Side-chain changes in a minibinder designed against SsgA

The target is the sporulation protein SsgA from Actinomycetes.

Target sequence: MNMSGGGHTLADVALDITVECMDDRGIRHEIDTVLGYRRTDPFAVSMTFVTGEGNLVWTFGRDLLMRGAHSPTGDGDVHVSPAVSFTGRAMVSIELSSPDGHLVLLARTSDVDDFLTRSSAVVSPGTESEHFDVDMLISQVLAS

Starting binder sequence: MRMILKGWDIRMRIKKRRDPETGEEYKYLLVIFRKPRRGRRQYVMPVDDPEEEYEKIEEALRRR

In silico complex, binder last:
Amino acid sequence: MNMSGGGHTLADVALDITVECMDDRGIRHEIDTVLGYRRTDPFAVSMTFVTGEGNLVWTFGRDLLMRGAHSPTGDGDVHVSPAVSFTGRAMVSIELSSPDGHLVLLARTSDVDDFLTRSSAVVSPGTESEHFDVDMLISQVLAS
Amino acid sequence: MRMILKGWDIRMRIKKRRDPETGEEYKYLLVIFRKPRRGRRQYVMPVDDPEEEYEKIEEALRRR
């Protein structure tokens, strides 16, 4: 196993999708992405971007993704809202901000819905606290 | 709160939001972990008692 940081093989849900982004020159790119969910990190989802220079992982609130798929919802470094592709397809816009950069991604609504349905079957929304371990969360963050 | 721990810039706040579908106001805990050139983590935690959860997380961080 060449993965570091306890990769996607430990996830309860791992859904391979393609997302769209636009670079600084206005050129559209497709990025192979894995949406991940683990019952041991019940409030969060992960997006792993598979790039030629290695994988980049963002972890953010599942609640934010669920609400943002239907109505613009954001806080801190992550904003999620409904969107429409150039061809009129229903999409979910995911804006990721950091001091190092800013990225706007479009994921198909059908992919997001599939992922959220699967992750909700693992841990139902509203029951996350029953699976949440503060010390485990902090240990995982500090080890990564 | 705001803390630097092992290179992580950690910020935590209790916040309020209104659910646009139900109109109900709810509190949640926002926790942000930032470290340069690593992954980023942001938690939005709509827990039943965000003040209690805030204190648990703060105490656990101080123990590290």
């Amino acid at each position: 196993m060449n993965m570091s940081g306890g990769g996607h093989t430990l996830a309860d849900v791992a859904l391979d999708i393609t997302v769209e982004c636009m670079d600084d020159r206005g050129i559209r790119h497709e990025i192979d992405t894995v949406l991940g969910y683990r019952r041991t990190d019940p409030f969060a989802v992960s997006m792993t971007f598979v790039t030629g220079e290695g994988n980049l992982v963002w972890t953010f609130g599942r609640d934010l993704l669920m609400r943002g798929a239907h109505s613009p919802t954001g806080d801190g470094d992550v904003h999620v809202s409904p969107a429409v592709s150039f061809t009129g397809r229903a999409m979910v816009s995911i804006e990721l901000s950091s001091p190092d950069g800013h990225l706007v991604l479009l994921a198909r609504t059908s992919d997001v819905d599939d992922f959220l349905t699967r992750s909700s079957a693992v841990v139902s929304p509203g029951t996350e606290s029953e699976h949440f371990d503060v010390d485990m969360l902090i240990s995982q963050v500090l080890a990564s | 709160m705001r803390m630097i721990l092992k290179g992580w810039d950690i910020r935590m706040r209790i916040k309020k939001r209104r659910d646009p579908e139900t109109g109900e106001e709810y509190k949640y805990l926002l926790v942000i972990f930032r470290k340069p050139r690593r992954g980023r983590r942001q938690y939005v935690m709509p827990v039943d008692d965000p003040e209690e959860e805030y204190e648990k997380i703060e105490e656990a961080l101080r123990r590290r």

All structures and binding effects described here are computed predictions, and none is an experimental measurement.

(1) With L5F/R17Y, predicted affinity falls sharply relative to the starting design, which remains the parent. The binder's Leu5, in the first strand, rests against target Leu142, while Arg17, in the second, forms a salt bridge with target Asp63 and lies against Thr73, close to the like-charged Arg67. Tyrosine cannot supply that salt bridge, and phenylalanine needs more room than leucine. The mutant has no reliably modelled pose, however, so the contacts cannot show which change matters.

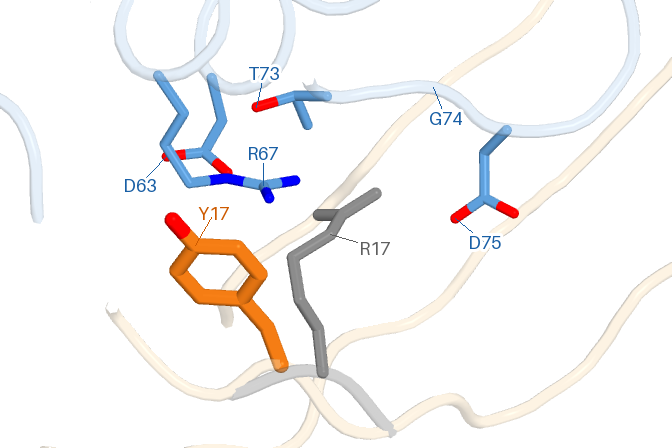
R17Y near target Asp63, Arg67, Thr73 and Asp75, with the old side chain in gray, the new one in orange and target residues in blue. Only one of the repeated predictions is pictured each time, with dashes for its possible hydrogen bonds; the text follows the consensus of the predictions, so the two can differ.

(2) R37H leaves predicted affinity essentially unchanged, and the parent is retained. Arg37 sits in a binder loop and has no consistent contact with the target, and histidine only grazes target Asp100. This side chain appears to contribute little to the interface.

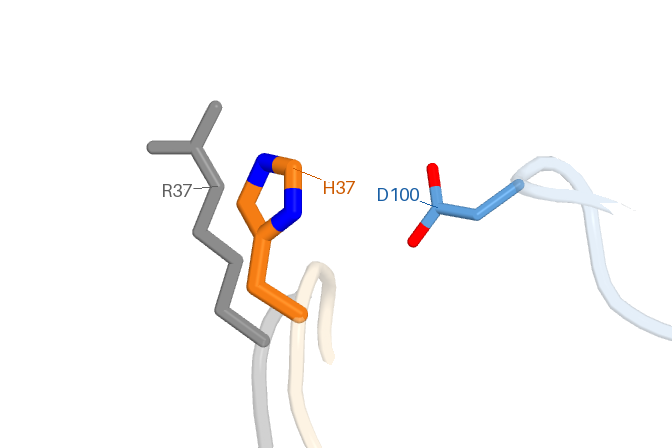
R37H beside target Asp100.

(3) R41V/V44T is predicted to boost binding, and this mutant becomes the parent. Both changes lie in the binder's fourth strand, which pairs with the target backbone at Thr59 and Gly61. Arg41 lies against target Thr59 and Val141, whereas valine keeps only Thr59. Thr44 exchanges valine's packing against target Asp63 for glancing contacts with Phe43, Gly61, Asp63 and Leu64. Between the two sites, binder Gln42 gains target Phe60 and loses Gly76. Valine and threonine both favor extended backbones, so the strand may be better seated, but neither change can be credited alone.

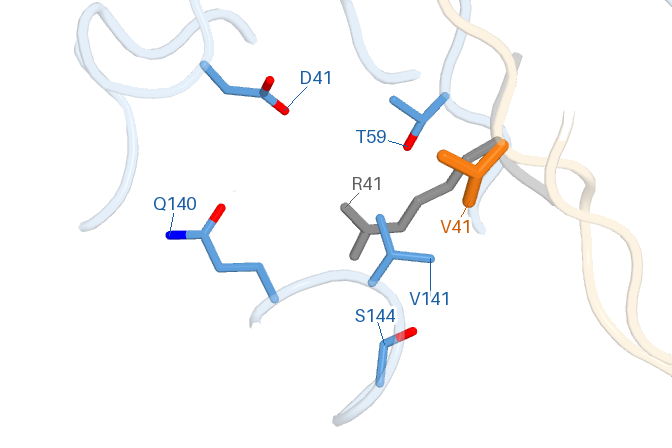
R41V with target Asp41, Thr59, Gln140, Val141 and Ser144.

(4) The R38M/L61I mutant is less likely to bind, by the model, and is set aside. In the binder loop, Arg38 hydrogen-bonds to the backbone of target Ser144, which methionine, lacking a side-chain donor, only brushes. In the binder helix, Ile61 meets target Ile138 as leucine does, and Ala60 gains contact with target Val134. The lost hydrogen bond is a plausible cause, although isoleucine's weaker preference for helices could also contribute.

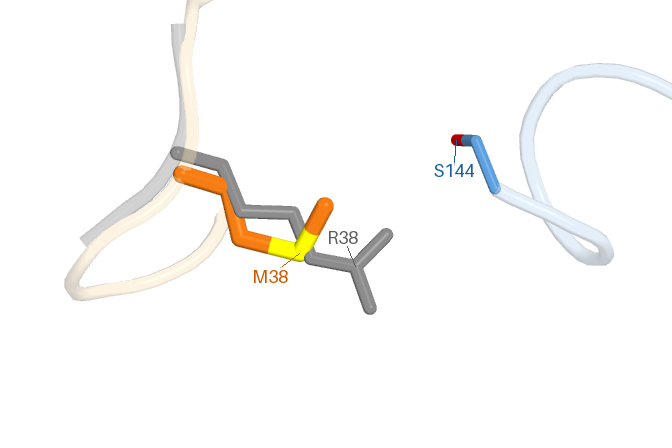
R38M next to target Ser144.

(5) For R40F the predicted effect is negative, so the parent stands. Binder Arg40, just before the fourth strand, lies against target Trp58, Asp77 and Ser98, forms a salt bridge with Asp77 and makes a backbone hydrogen bond with Thr59. Phenylalanine reaches further, to target Val78, Leu96 and Ser97, but loses both polar interactions, and binder Gln42 parts from target Phe60. Broader packing apparently does not compensate for the lost charge pairing and backbone bond.

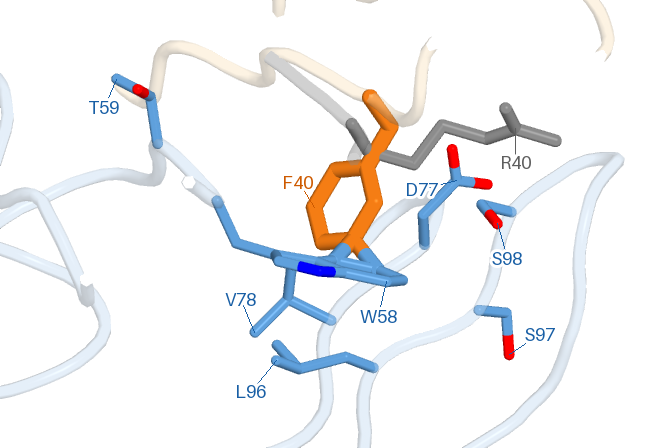
R40F among target Trp58, Thr59, Asp77, Val78, Leu96, Ser97 and Ser98.

(6) I32T/A60I is predicted to diminish binding greatly and is not carried forward. Ile32, in the binder's third strand, just reaches target Gly76 and Asp77, and threonine makes no lasting contact. In the binder helix, Ile60 presses on target Asp135 and Ile138, which alanine only skims. Binder Val41 and Arg64 gain packing against target Val141 and Ser139, but Phe33, Gln42 and Glu53 lose target Leu137, Val78 and Phe132, respectively. Such scattered losses suggest a disturbed fit, whether from crowding at position 60 or from weaker internal packing at 32.

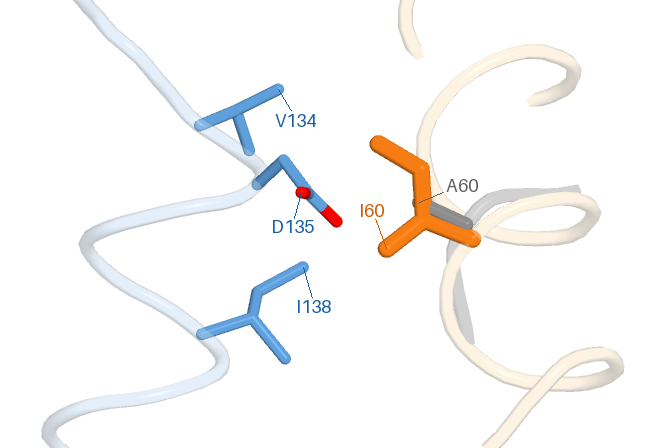
A60I facing target Val134, Asp135 and Ile138.

(7) Predicted affinity falls steeply with L30V/R40K, leaving the parent in place. Leu30, in the binder's third strand, packs against target Asp75, which the shorter valine scarcely reaches. Lys40 preserves the salt bridge to target Asp77, the backbone bond to Thr59 and the contact with Trp58, but loses Ser98. Binder Val41 also picks up target Val141. These modest differences do not readily explain so large a fall, though lysine lacks the flat guanidinium group that lets arginine stack and donate hydrogen bonds together.

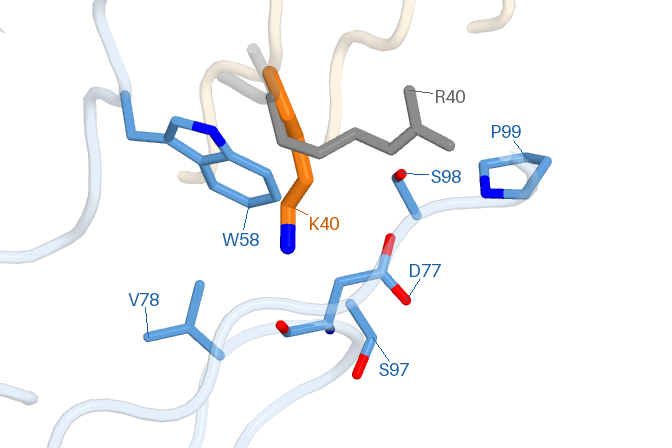
R40K with target Trp58, Asp77, Val78, Ser97, Ser98 and Pro99.

(8) R34Y/R64D makes the design far less likely to bind, by the model, and neither change is kept. Arg34, in the binder's third strand, forms a salt bridge with target Asp77. The binder's terminal Arg64 pairs with target Asp135, hydrogen-bonds to its backbone and to Ser139, and lies along Ile138 and Leu142. No dependable pose emerges for the mutant. Removing two positive partners for target aspartates, and introducing a carboxylate near one, probably spoils the charge complementarity.

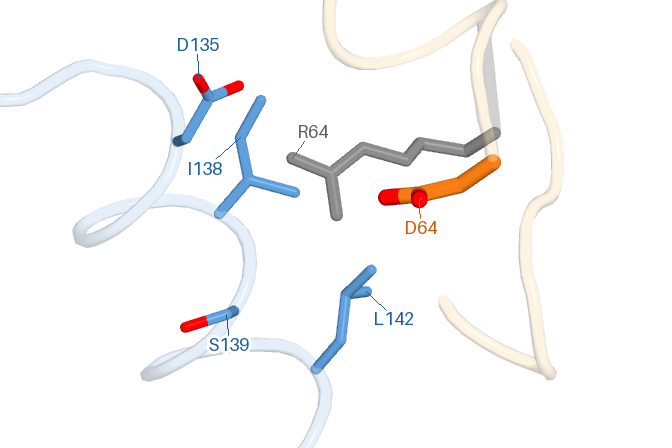
R64D near target Asp135, Ile138, Ser139 and Leu142.

(9) V41S is predicted to diminish binding, so valine stays. The binder's fourth-strand Val41 rests on target Thr59, whereas serine contacts Val141 instead. Binder Tyr43 also gains target Val141, while Leu5 loses Leu142 and Gln42 loses Phe60. Since arginine has already given way to valine without apparent harm, the useful feature is probably a compact, branched, nonpolar side chain that steadies the strand, and smallness alone seems insufficient.

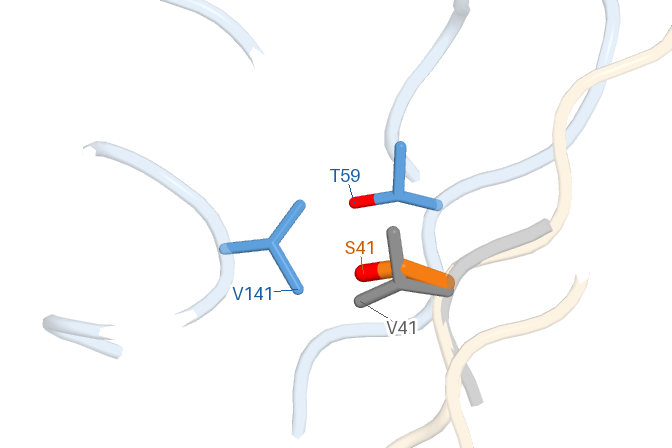
V41S with target Thr59 and Val141.

(10) Q42F/M45G has a strongly negative predicted effect, and the parent is unchanged. In the binder's fourth strand, Gln42 makes backbone hydrogen bonds with target Thr59 and Gly61, bonds through its side chain to the backbone of Asp75 and Asp77, and packs against Phe60 and Val78. Phenylalanine gives up all of these and meets target Leu137 in a shifted pose. Gly45 leaves only a trace of methionine's contact with target Phe43 and none with Phe132. The backbone bond to target Thr59 passes from binder Arg40 to Val41, suggesting a slipped strand pairing, while Arg40 loses target Trp58 and Phe33 loses Leu137. Either change could loosen this strand.

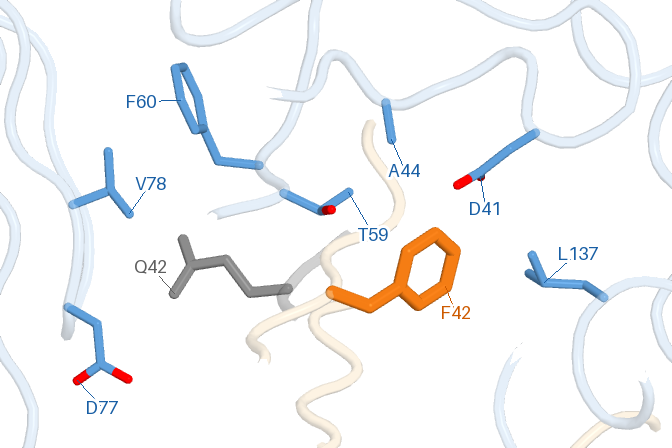
Q42F with target Thr59, Phe60, Asp77, Val78 and Leu137.

(11) Predicted affinity falls with R37K/R38K, which is not adopted. In the binder loop, Lys37 stays at the fringe of target Asp100, and Lys38 retains the hydrogen bond to the backbone of Ser144. Binder Gln42 loses target Phe60, but the contacts otherwise leave the result unexplained. Charge and that hydrogen bond are thus apparently not enough to reproduce what the arginines provide.

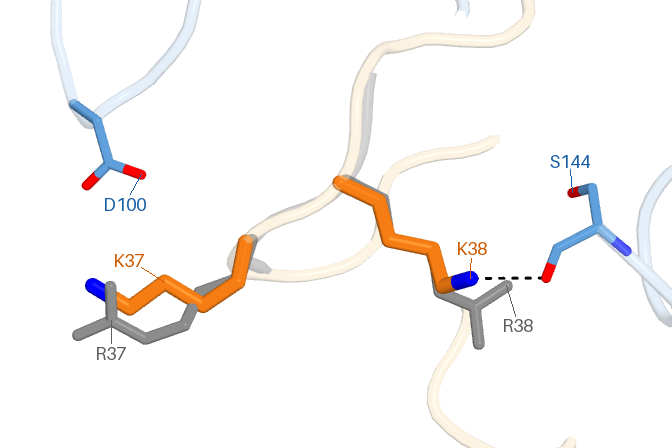
R38K and R37K near target Ser144 and Asp100.

(12) By the model, Y26F/F33Y is much less likely to bind, and the parent is kept. Both sites are in the binder's third strand. Tyr26 hydrogen-bonds to and lies against target Arg67, whereas phenylalanine makes only a slight contact. Phe33 covers target Leu137 and Val141, and tyrosine keeps only Val141. Binder Arg40 and Gln42 also lose packing against target Asp77 and Phe60. The mutant removes a hydroxyl from a polar site and adds one at a nonpolar site, and either may be costly.

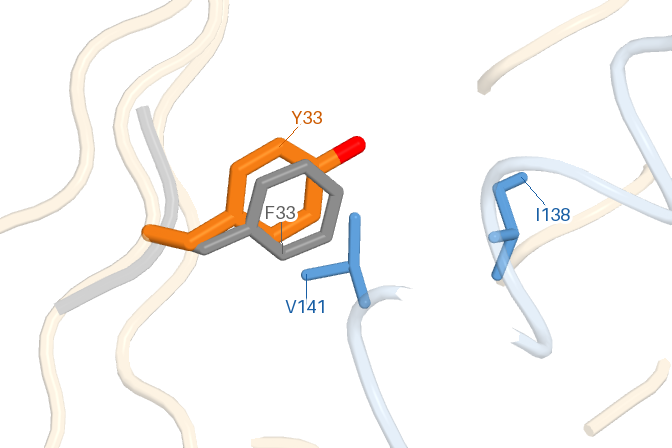
F33Y near target Ile138 and Val141, with the old binder superimposed on the new pose.

(13) The predicted effect of E53L is about neutral, so glutamate remains. In the binder helix, both side chains lie against target Phe132, although binder Arg40 loses its packing against target Asp77 in the mutant. Glutamate's methylene groups may already supply the nonpolar contact that leucine offers.

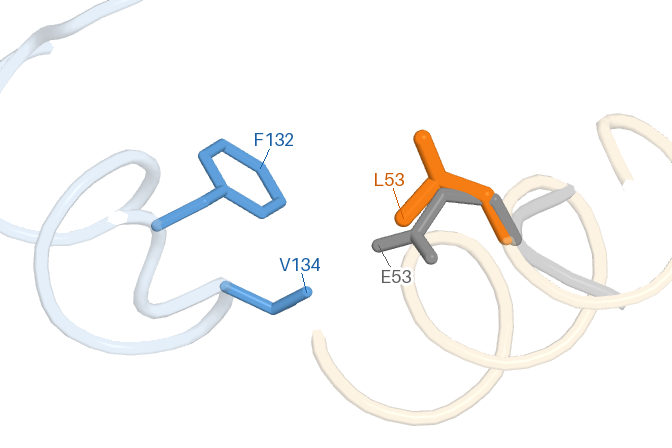
E53L beside target Phe132 and Val134.

(14) With P20V/Y43F, predicted affinity falls markedly, and the mutant is discarded. Position 20, in a binder loop, only grazes target Ser71 as either residue. In the fourth strand, binder Tyr43 hydrogen-bonds to target Asp41 and packs against Asp41, Ala44 and Leu137, of which phenylalanine retains only Leu137. Binder Phe33 and Glu53 lose target Leu137 and Phe132. The hydroxyl probably helps position the ring, though losing proline's loop constraint may also matter.

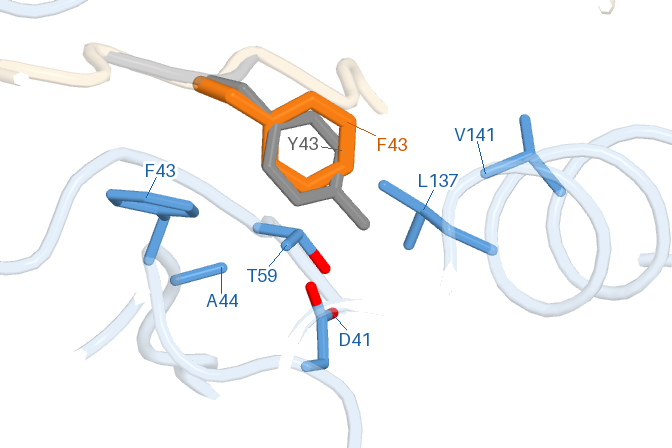
Y43F among target Asp41, Phe43, Ala44, Thr59, Leu137 and Val141.

(15) G39Y/R40W is predicted to diminish binding substantially, so the parent carries on. In the binder loop, Tyr39 packs against target Val57, where glycine only skirts Leu56, Val57 and Trp58. Trp40 contacts target Trp58, Asp77, Val78 and Leu96, but replaces the Asp77 salt bridge with a hydrogen bond and loses the backbone bond to Thr59. Binder Gln42 again loses target Phe60. The resemblance to R40F suggests that an aromatic ring is a poor substitute at position 40, while the contribution of Tyr39 is unresolved.

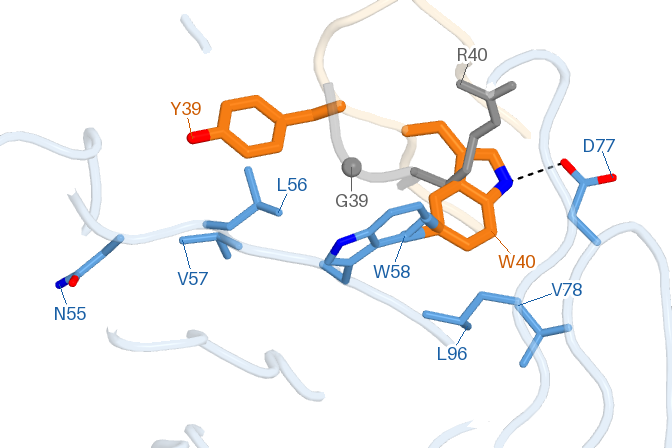
R40W and G39Y with target Leu56, Val57, Trp58, Asp77, Val78 and Leu96.

(16) Predicted affinity rises with G39P, and this mutant becomes the parent. Proline turns the binder loop's glancing contacts with target Leu56, Val57 and Trp58 into close packing against all three. Its compact ring adds nonpolar surface and restricts the backbone, which may hold the neighboring binder Arg40 ready to engage the target.

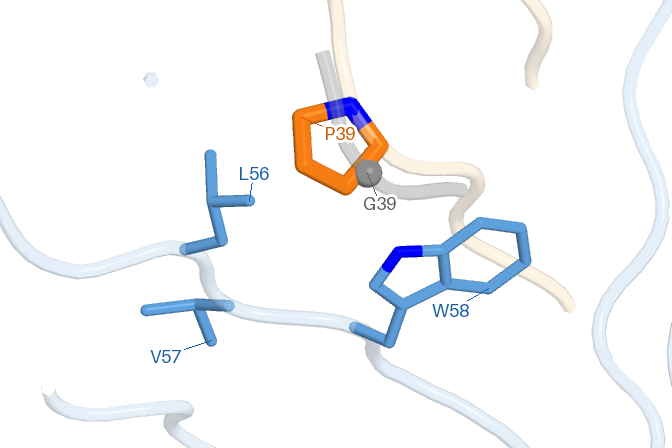
G39P against target Leu56, Val57 and Trp58.

The best design overall carries G39P/R41V/V44T. Its predicted binding is much stronger than that of the starting design, and its interface is modelled with confidence.

Final binder sequence: MRMILKGWDIRMRIKKRRDPETGEEYKYLLVIFRKPRRPRVQYTMPVDDPEEEYEKIEEALRRR

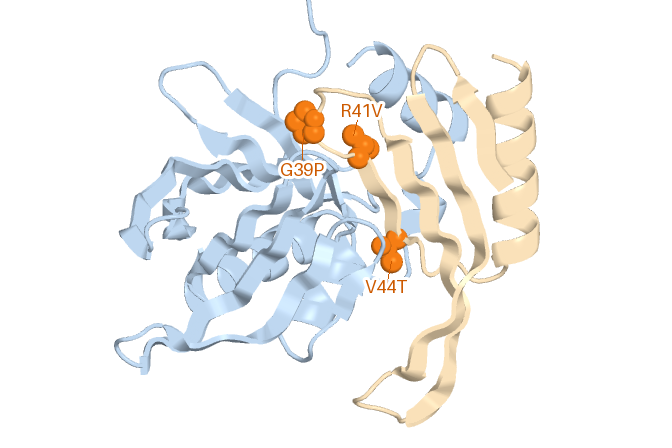
The final complex, with the target in pale blue, the binder in pale orange and side chains that differ from the start as orange spheres.

The predictions favor a binder that pairs a strand with the target backbone at Thr59 and Gly61. Single changes support proline at binder position 39, against target Leu56 to Trp58; arginine over phenylalanine at 40, opposite Asp77; and valine over serine at 41, on Thr59. The rest of this strand is supported by paired changes and modelled contacts: Gln42 for its hydrogen bonds to the target backbone, Tyr43 for target Asp41, Thr44 for the hydrogen bond it makes to Asp75 in the final design, and Met45 for the target's Phe43 and Phe132.

Around this strand, the favored design meets target Asp75, Asp77 and Asp135 with positive side chains at binder positions 15, 17, 34, 63 and 64, and target Arg67 with binder Asp19 and Tyr26. Nonpolar binder residues, including Leu5, Trp8, Phe33, Ile57 and Leu61, cover the target helix from Val134 to Leu142. Binder positions 37 and 53 appear more tolerant. The predictions argue against trading salt bridges or hydrogen bonds for aromatic bulk, and against assuming that arginine and lysine, or tyrosine and phenylalanine, are interchangeable at this interface.